# Shaping an antibody interface on a DNA repair methyltransferase

The surface covered by this antibody Fv lies on methylated-DNA--protein-cysteine methyltransferase from Chloroflexota. One side is helical, with many small residues and a prominent arginine, and mostly faces the light chain. The other consists of glycine-rich loops carrying a second arginine, and faces the heavy chain.

Target sequence: MGITFGTLTETPLGEISFYAGDNGLRRVAFTTLDVLKKTDDIEEIRPSLTGLETIGILLTELNEYLFGIRKSFSVKIDLTSIGEFQRQVLNMTAEIPYGQVRTYGELAKELGKPGASRAVGSALGSNPMPIVIPCHRVIGSDGGLRGYTDGIQTKAFLLSLEGHVVESGKVTKVLEH

Starting Fv: VH: QVQLQESGAEVMKPGASVKISCKATGYDIKYYDTEWVKQRPGHGLEWIGEIEPSSGETYYNEKFKGKATFTADTSSNTAYMQLSSLTSEDSAVYYCARDQYYFDYWGQGTTLTVSS VL: DIELTQSPATLSVTPGDSVSLSCRASQSVDRLLHWYQQKSHESPRLLIKYASELESGIPSRFSGSGSGTDFTLSINSVETEDFGMYFCQQAFDYPVTFGGGTKLEIK

Co-folded model of the target and the binder:
Amino acid sequence: MGITFGTLTETPLGEISFYAGDNGLRRVAFTTLDVLKKTDDIEEIRPSLTGLETIGILLTELNEYLFGIRKSFSVKIDLTSIGEFQRQVLNMTAEIPYGQVRTYGELAKELGKPGASRAVGSALGSNPMPIVIPCHRVIGSDGGLRGYTDGIQTKAFLLSLEGHVVESGKVTKVLEH
Amino acid sequence: QVQLQESGAEVMKPGASVKISCKATGYDIKYYDTEWVKQRPGHGLEWIGEIEPSSGETYYNEKFKGKATFTADTSSNTAYMQLSSLTSEDSAVYYCARDQYYFDYWGQGTTLTVSS
Amino acid sequence: DIELTQSPATLSVTPGDSVSLSCRASQSVDRLLHWYQQKSHESPRLLIKYASELESGIPSRFSGSGSGTDFTLSINSVETEDFGMYFCQQAFDYPVTFGGGTKLEIK
């Protein structure tokens, strides 16, 4: 099974590194490529042609998103190593449109588990592909940003990029595009 | 640096109440739930419950309803747990922890001794 | 309540041995299972999150695996500072629960 790596070394969020395999994108992280390889204990033993194509698409799309041009991603994602519940949560999250937000409770209710906001939050906290799977678009019922695996400031940045007003750690205004 | 500093050890008589503080530095508690955990020798770790400091919403383990009460003061960046009607079963080490869907930072622990 | 059963309760080893600690959940918790180390007279310390993700600053000799109901914490070549208690924790559903712990002690 081949793996292809990529990185954007200079973004408003610092270095963003990612990798893809034969089934599409598998990982996006706000870190250096060397740290990501160590953290995930993964090396490129041989390249993947599909992975190379995926990385090429993501390099373009991610750059366009971070500069405010792109609002949705077309890159193929690979969730085959993700558990059933987490996959359900991540798939629902992927459907939240640019510039919109949902609450943890709303997602739990849509899963038929209205008391499972904690499990939803936990599943989102382990999102392997932030930005592409837009976990930053899930907030507390009071508009609060709550913990974000890659930092509250990263979540605030992404929400502001998408037109929300974020003040004192809460989404206080949703701007239409 | 993220740090949770708990109040010091307490020796209390049965029937009394005690309030344990958990002061956070290095982050703002309104963005994270604060968790409370009890540890007695030979009993492992027991989750007492949590508080969302921004809203004041609380969730208690059923075993501790009526025993524990959580509050928070976001202006002082401090969470509190009050334990009421103390008995010898309440003698334990009590931890606060920051919730990031896992407990990534823990207080140093508060030893409570309830003796007759 | 989701019960977490850890085994063995005690594991006596010599530094340099490799070991595996088991945690079994009474129902699926997906990959939402975390591991903590607690040395004598210290607070718990997060080791592994989401079954297999190593926390920043934790030595690479620690690793985790599993999903659903069966989870393993592995220590490759135990060092003297590794002796202590190890707890698994689920935060999938309320109430949050911990396993009973495994004591790793010097033989």

All structures and outcomes here were inferred from computer predictions, and none was measured. Binder residues are labelled heavy or light and numbered sequentially along each chain; unlabelled residues belong to the target. Each trial was compared with the baseline, the best design up to that point.

## The CDR3 loops and heavy CDR1

Trial 1 combined heavy K to L at position 30 with heavy Y to V at position 101, and was computed to be strongly unfavorable. Heavy K30 had only grazed S168, whereas heavy Y101 had rested on G121 and S122. Valine may be too short to reach this helix, but the mutant could not be placed reliably.

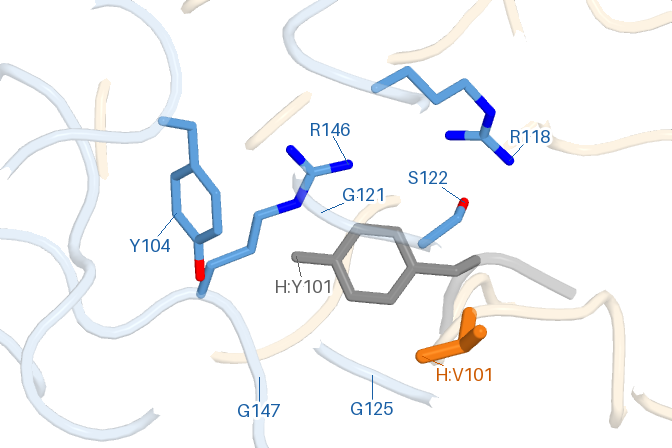
Heavy Y to V at position 101 near G121 and S122, with the old side chain gray, the new one orange and target residues blue. Here and below, any dashes link polar atoms that lie close in one sampled model; some don't hold up in repeat predictions, and the text doesn't count them.

Trial 2, heavy Y to Q at position 101 with light A to Y at position 91, was expected to give a much weaker binder. It removed the same ring and added bulk where the backbone of light A91 had hydrogen-bonded to R118. No dependable structure emerged to show which mattered.

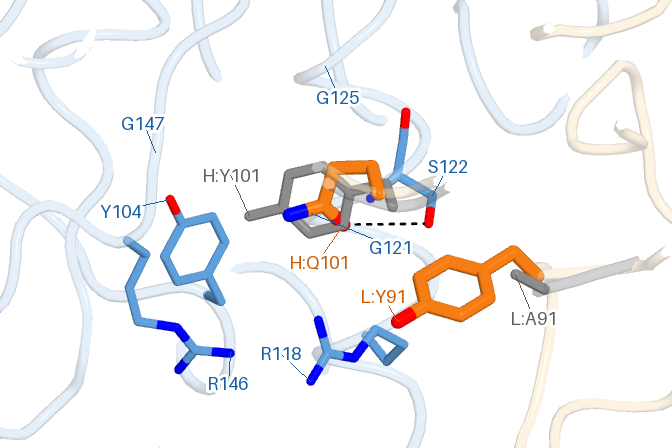
Heavy Y to Q at position 101 and light A to Y at position 91, near R118, G121 and S122.

In trial 3, heavy Y to H at position 31 and light H to S at position 34 were computed to be highly unfavorable. Heavy Y31 had covered I152, S168 and G169, while light H34 had no steady contact. Losing the larger ring is a plausible cause, although the new binding geometry was uncertain.

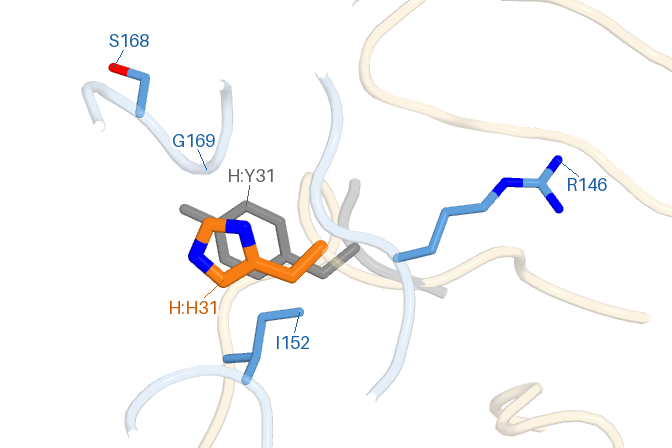
Heavy Y to H at position 31, near I152, S168 and G169.

Trial 4 paired heavy F to W at position 103 with light V to Y at position 96, and a far weaker binder was expected. Light V96 had lain against R118, which heavy F103 just brushed. Larger residues may have crowded the arginine, but the modelled complex was too uncertain to tell. The starting design remained the baseline.

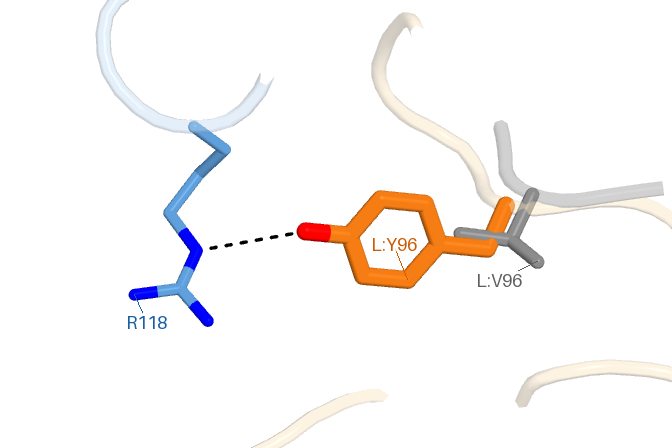
Light V to Y at position 96, beside R118.

## The R146 loop and the neighboring helices

Trial 5 introduced heavy E to Y at position 52 and light L to F at position 32. The pair was computed to be favorable and entered the baseline. Heavy E52 had formed a salt bridge with R146 but sat near the like-charged D142. Tyrosine packed against both and G144, probably easing repulsion, while heavy E57 gained a bridge to R146 and heavy S55 a hydrogen bond to D142. Light F32 extended leucine's contact with S122 to F85, Q86 and A123. Either mutation could account for the gain.

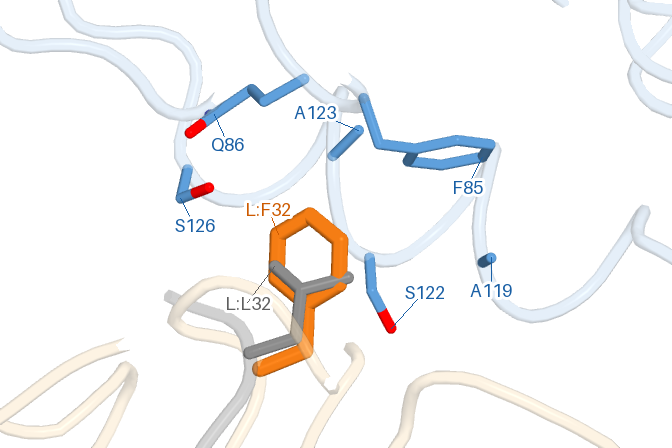
Light L to F at position 32, near F85, Q86, S122 and A123.

With heavy Q to N at position 100 and heavy Y to F at position 101, trial 6 was expected to yield a stronger binder, and both mutations were kept. Glutamine had hardly met Y148, but the shorter asparagine hydrogen-bonded to its backbone. Heavy F101 gave up tyrosine's hydrogen bonds to Y104 and G147 yet still covered G121, G125, G147 and Y148. Glycines leave backbone exposed for a flat ring to lie on, so the ring probably mattered more than its hydroxyl.

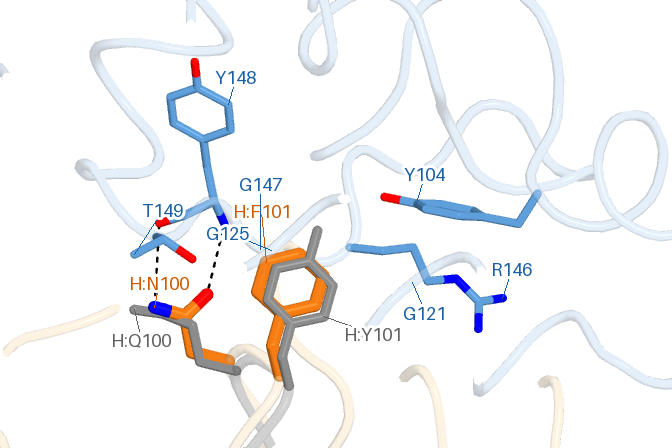
Heavy Q to N at position 100 and Y to F at position 101, near Y104, G121, G147 and Y148.

Trial 7, light A to E at position 91 with light F to Y at position 92, was computed to be about neutral and was not carried forward. Glutamate added a salt bridge to R118, and tyrosine retained phenylalanine's contacts with F85 and A119. The cost of stripping water from a charge may have offset the new bridge.

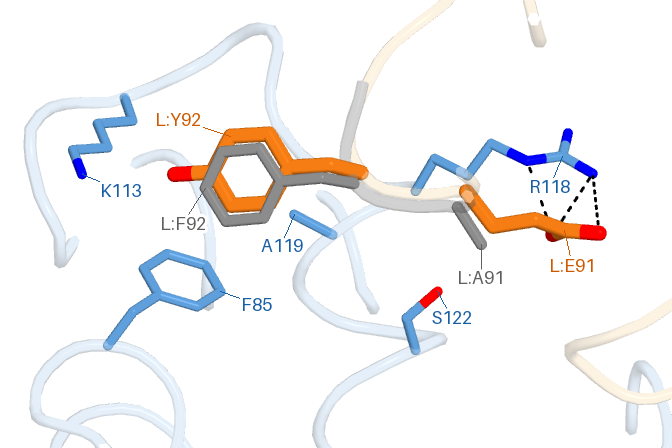
Light A to E at position 91 and F to Y at position 92, near F85, R118 and A119.

## The CDR1 loops and their neighbors

Trial 8 made heavy Y to A at position 32 and light D to N at position 30, giving what was expected to be a much weaker binder. Alanine lost the ring's packing on G147 and I152, and neighboring heavy Y31 lost its backbone hydrogen bond to G147. Asparagine did not preserve aspartate's bond to the Q86 backbone, so both chains gave something up.

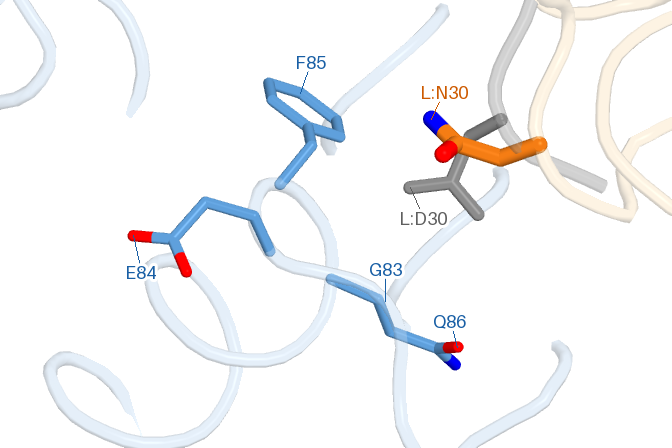
Light D to N at position 30, near F85 and Q86.

For trial 9, heavy K to I at position 30 with heavy N to L at position 100, predicted binding was essentially unchanged, and the baseline stood. Isoleucine touched G169 as well as S168. Leucine exchanged a hydrogen bond for packing on G147, Y148 and T149, but heavy F101 lost contact with the first two. Gains and losses may have cancelled.

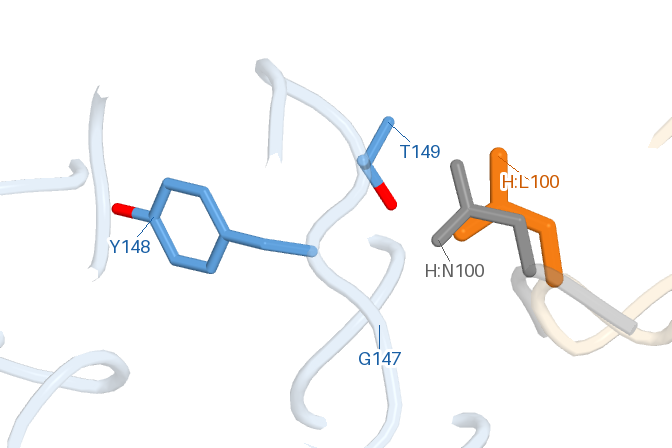
Heavy N to L at position 100, near G147, Y148 and T149.

Heavy Y to L at position 31 and light F to Y at position 32 were computed to be unfavorable in trial 10. Leucine held I152 and the backbone bond to G147 but released L145 and G169. Light Y32 lost Q86 and A119, suggesting that the extra hydroxyl fitted poorly against the helices.

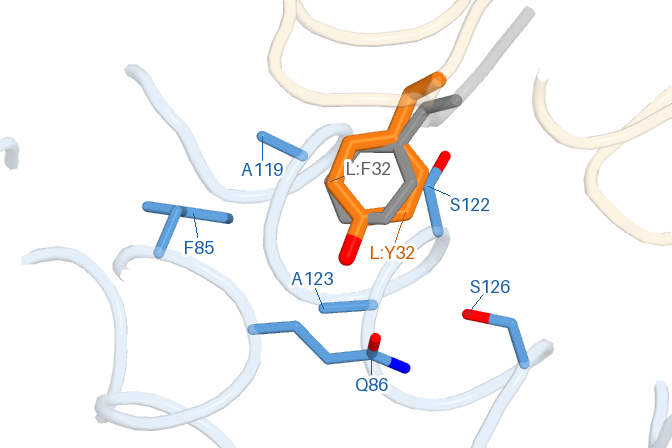
Light F to Y at position 32, near F85, Q86, A119 and S122.

## The CDR2 loops

Trial 11 joined heavy Y to A at position 102 with light Y to T at position 50, and was computed to be very unfavorable. Light Y50 had spanned S122, G125 and S126; threonine reached only S126. Heavy Y102 had merely skimmed T149, though it may have supported its own loop in a way alanine could not.

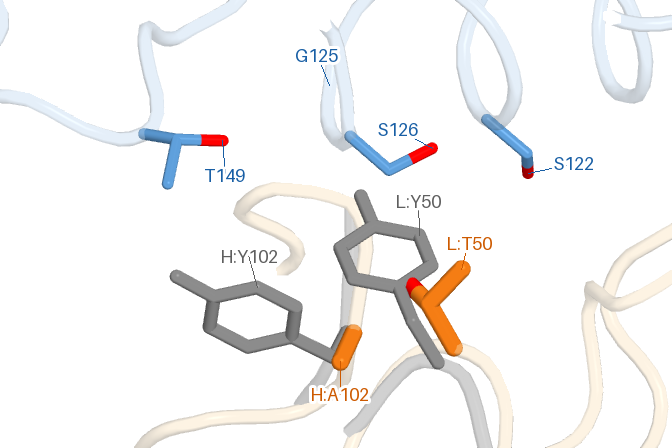
Light Y to T at position 50 and heavy Y to A at position 102, near S122, G125, S126 and T149.

After heavy Y to V at position 52 and light D to F at position 30 in trial 12, the design was expected to be a far weaker binder. Heavy Y52 had hydrogen-bonded to the backbones of L145, R146 and G169, whereas valine, lacking a polar group, only packed against R146. Light F30 met F85 but forfeited aspartate's bond to Q86.

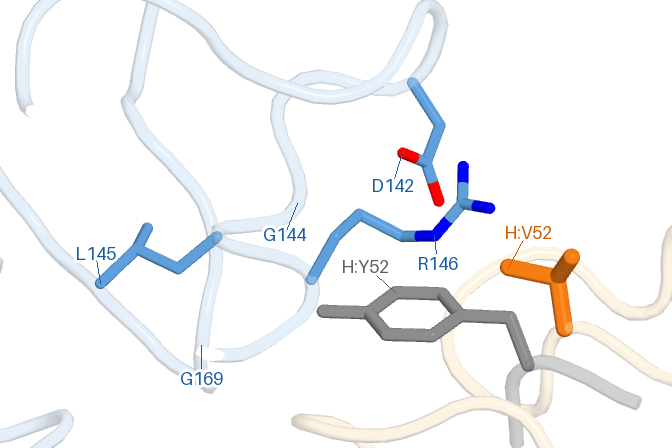
Heavy Y to V at position 52, near G144, L145, R146 and G169.

## The S168 edge and the R118 helix

Trial 13 brought heavy K to N at position 30 and light V to I at position 96. It was computed to be favorable and became the baseline. The direct contacts do not explain why: heavy N30 still lay on S168, and light I96 still scarcely reached R118. Elsewhere, heavy Y31 gained S168, heavy S54 gained K170, and R118 exchanged a salt bridge with heavy E50 for a hydrogen bond to the heavy F101 backbone.

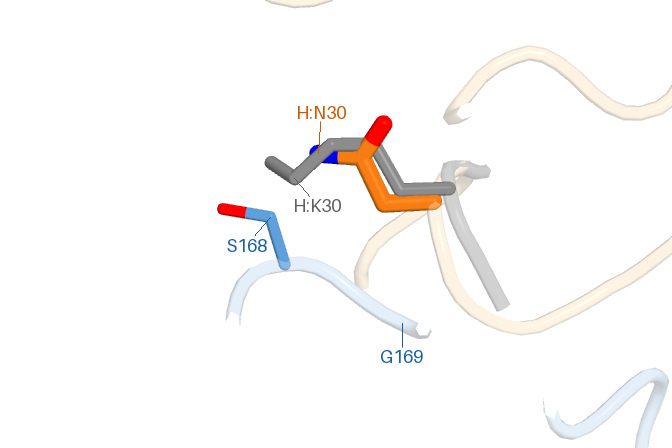
Heavy K to N at position 30, beside S168 and G169.

In trial 14, heavy D to E at position 99 and light F to I at position 32 were expected to make a weaker binder. Either acid bridged to R118, but isoleucine lost the ring's contacts with F85 and A123, making reduced packing the likelier cause.

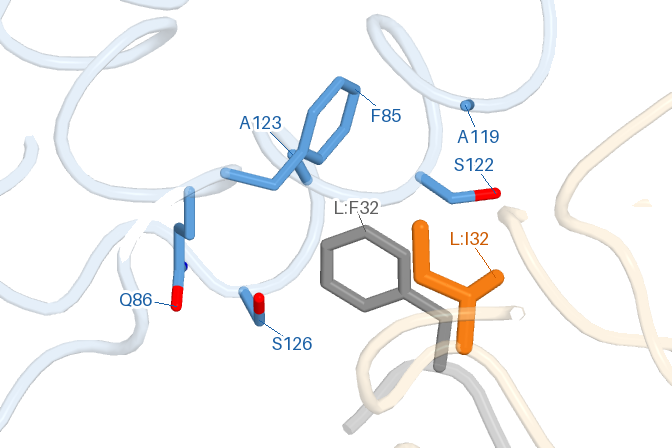
Light F to I at position 32, near F85, A119, S122 and A123.

Trial 15 coupled light F to I at position 32 with light Y to D at position 50, and was computed to be unfavorable. Isoleucine again missed F85 and A123. Aspartate hydrogen-bonded to S126 in place of tyrosine's broader packing across G125 and S126.

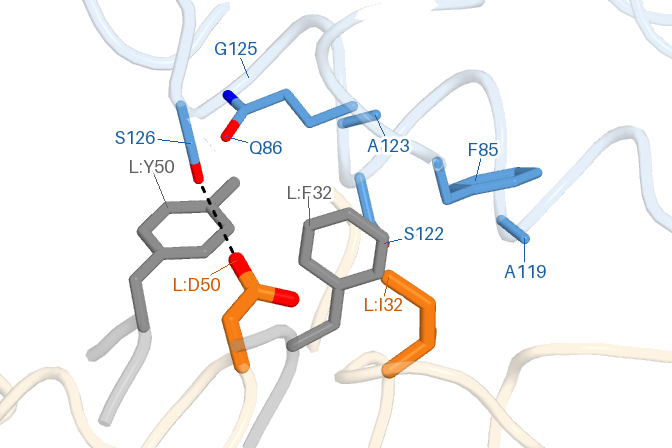
Light F to I at position 32 and Y to D at position 50, near F85, A123, G125 and S126.

## Heavy CDR2 beside D142 and K170

Trial 16, heavy S to N at position 54 with heavy N to I at position 100, was computed to be strongly unfavorable. Heavy N54 added a hydrogen bond to K170, but heavy Y52 lost its bond to G169. Heavy I100 lost the bond to Y148 without packing as leucine had, perhaps because isoleucine branches closer to the backbone.

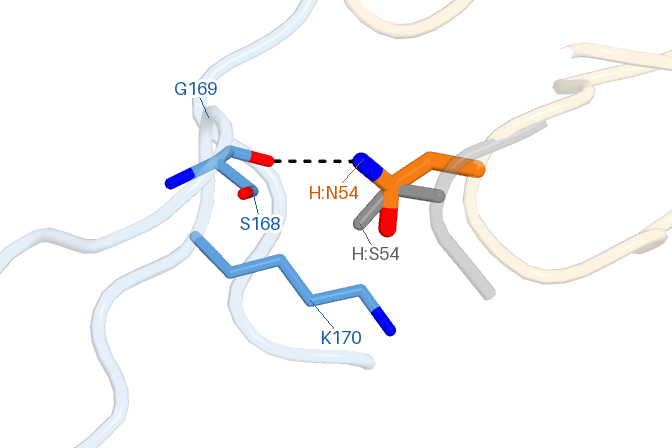
Heavy S to N at position 54, near S168, G169 and K170.

Trial 17 combined heavy Y to W at position 52 with light F to L at position 32, and a much weaker binder was expected. Tryptophan stayed on G144 and R146 and hydrogen-bonded to D142, but lacked tyrosine's bonds to the target backbone. Leucine fell short of F85 and A123.

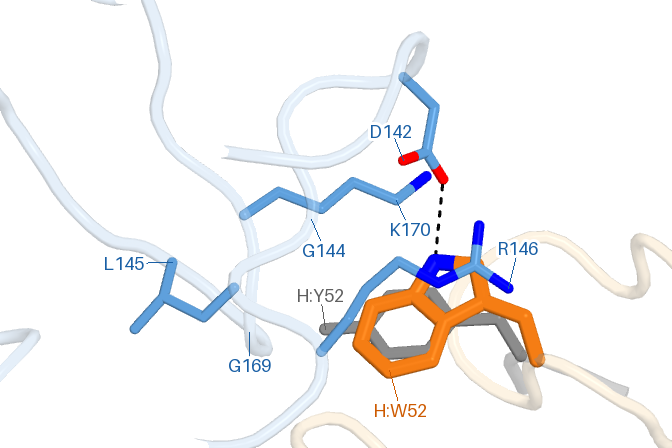
Heavy Y to W at position 52, near D142, G144, R146 and G169.

## The whole interface

The best design came from trial 13 and was expected to be a far stronger binder than the start, with a confidently modelled interface. It carried heavy N30, Y52, N100 and F101, plus light F32 and I96.

Final Fv: VH: QVQLQESGAEVMKPGASVKISCKATGYDINYYDTEWVKQRPGHGLEWIGEIYPSSGETYYNEKFKGKATFTADTSSNTAYMQLSSLTSEDSAVYYCARDNFYFDYWGQGTTLTVSS VL: DIELTQSPATLSVTPGDSVSLSCRASQSVDRFLHWYQQKSHESPRLLIKYASELESGIPSRFSGSGSGTDFTLSINSVETEDFGMYFCQQAFDYPITFGGGTKLEIK

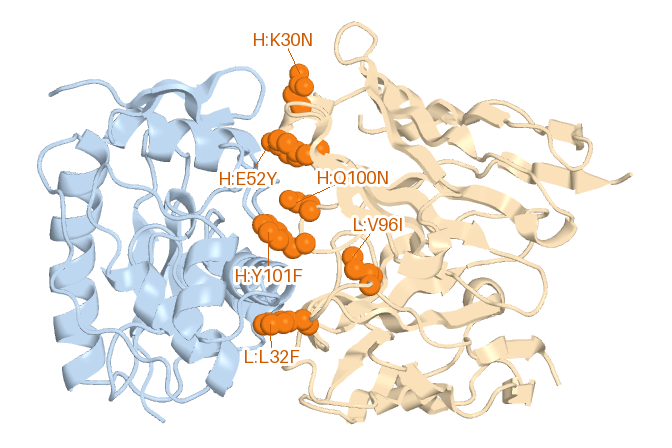
The final complex, with the target pale blue, the binder pale orange and side chains that differ from the start as orange spheres.

Because mutations came in pairs, preferences at single positions remain inferences. On the helices, the predictions favored broad aromatic rings: phenylalanine at light 32 and heavy 101, tyrosine at light 50, and either at light 92. On the loops, they favored tyrosines at heavy 31 and 32 for packing, with heavy Y52 and N100 hydrogen-bonding to exposed backbone. Acidic partners met both arginines, heavy D99 at R118 and heavy D33 and E57 at R146.

The predictions argued against replacing these rings with smaller side chains, and against tryptophan at heavy 52, tyrosine at light 32, isoleucine at heavy 100 or loss of light D30. They also disfavored designs with tyrosine at light 91 or 96, beside R118. Overall, they favored flat packing and hydrogen bonds to the target's backbone over simply adding bulk or charge.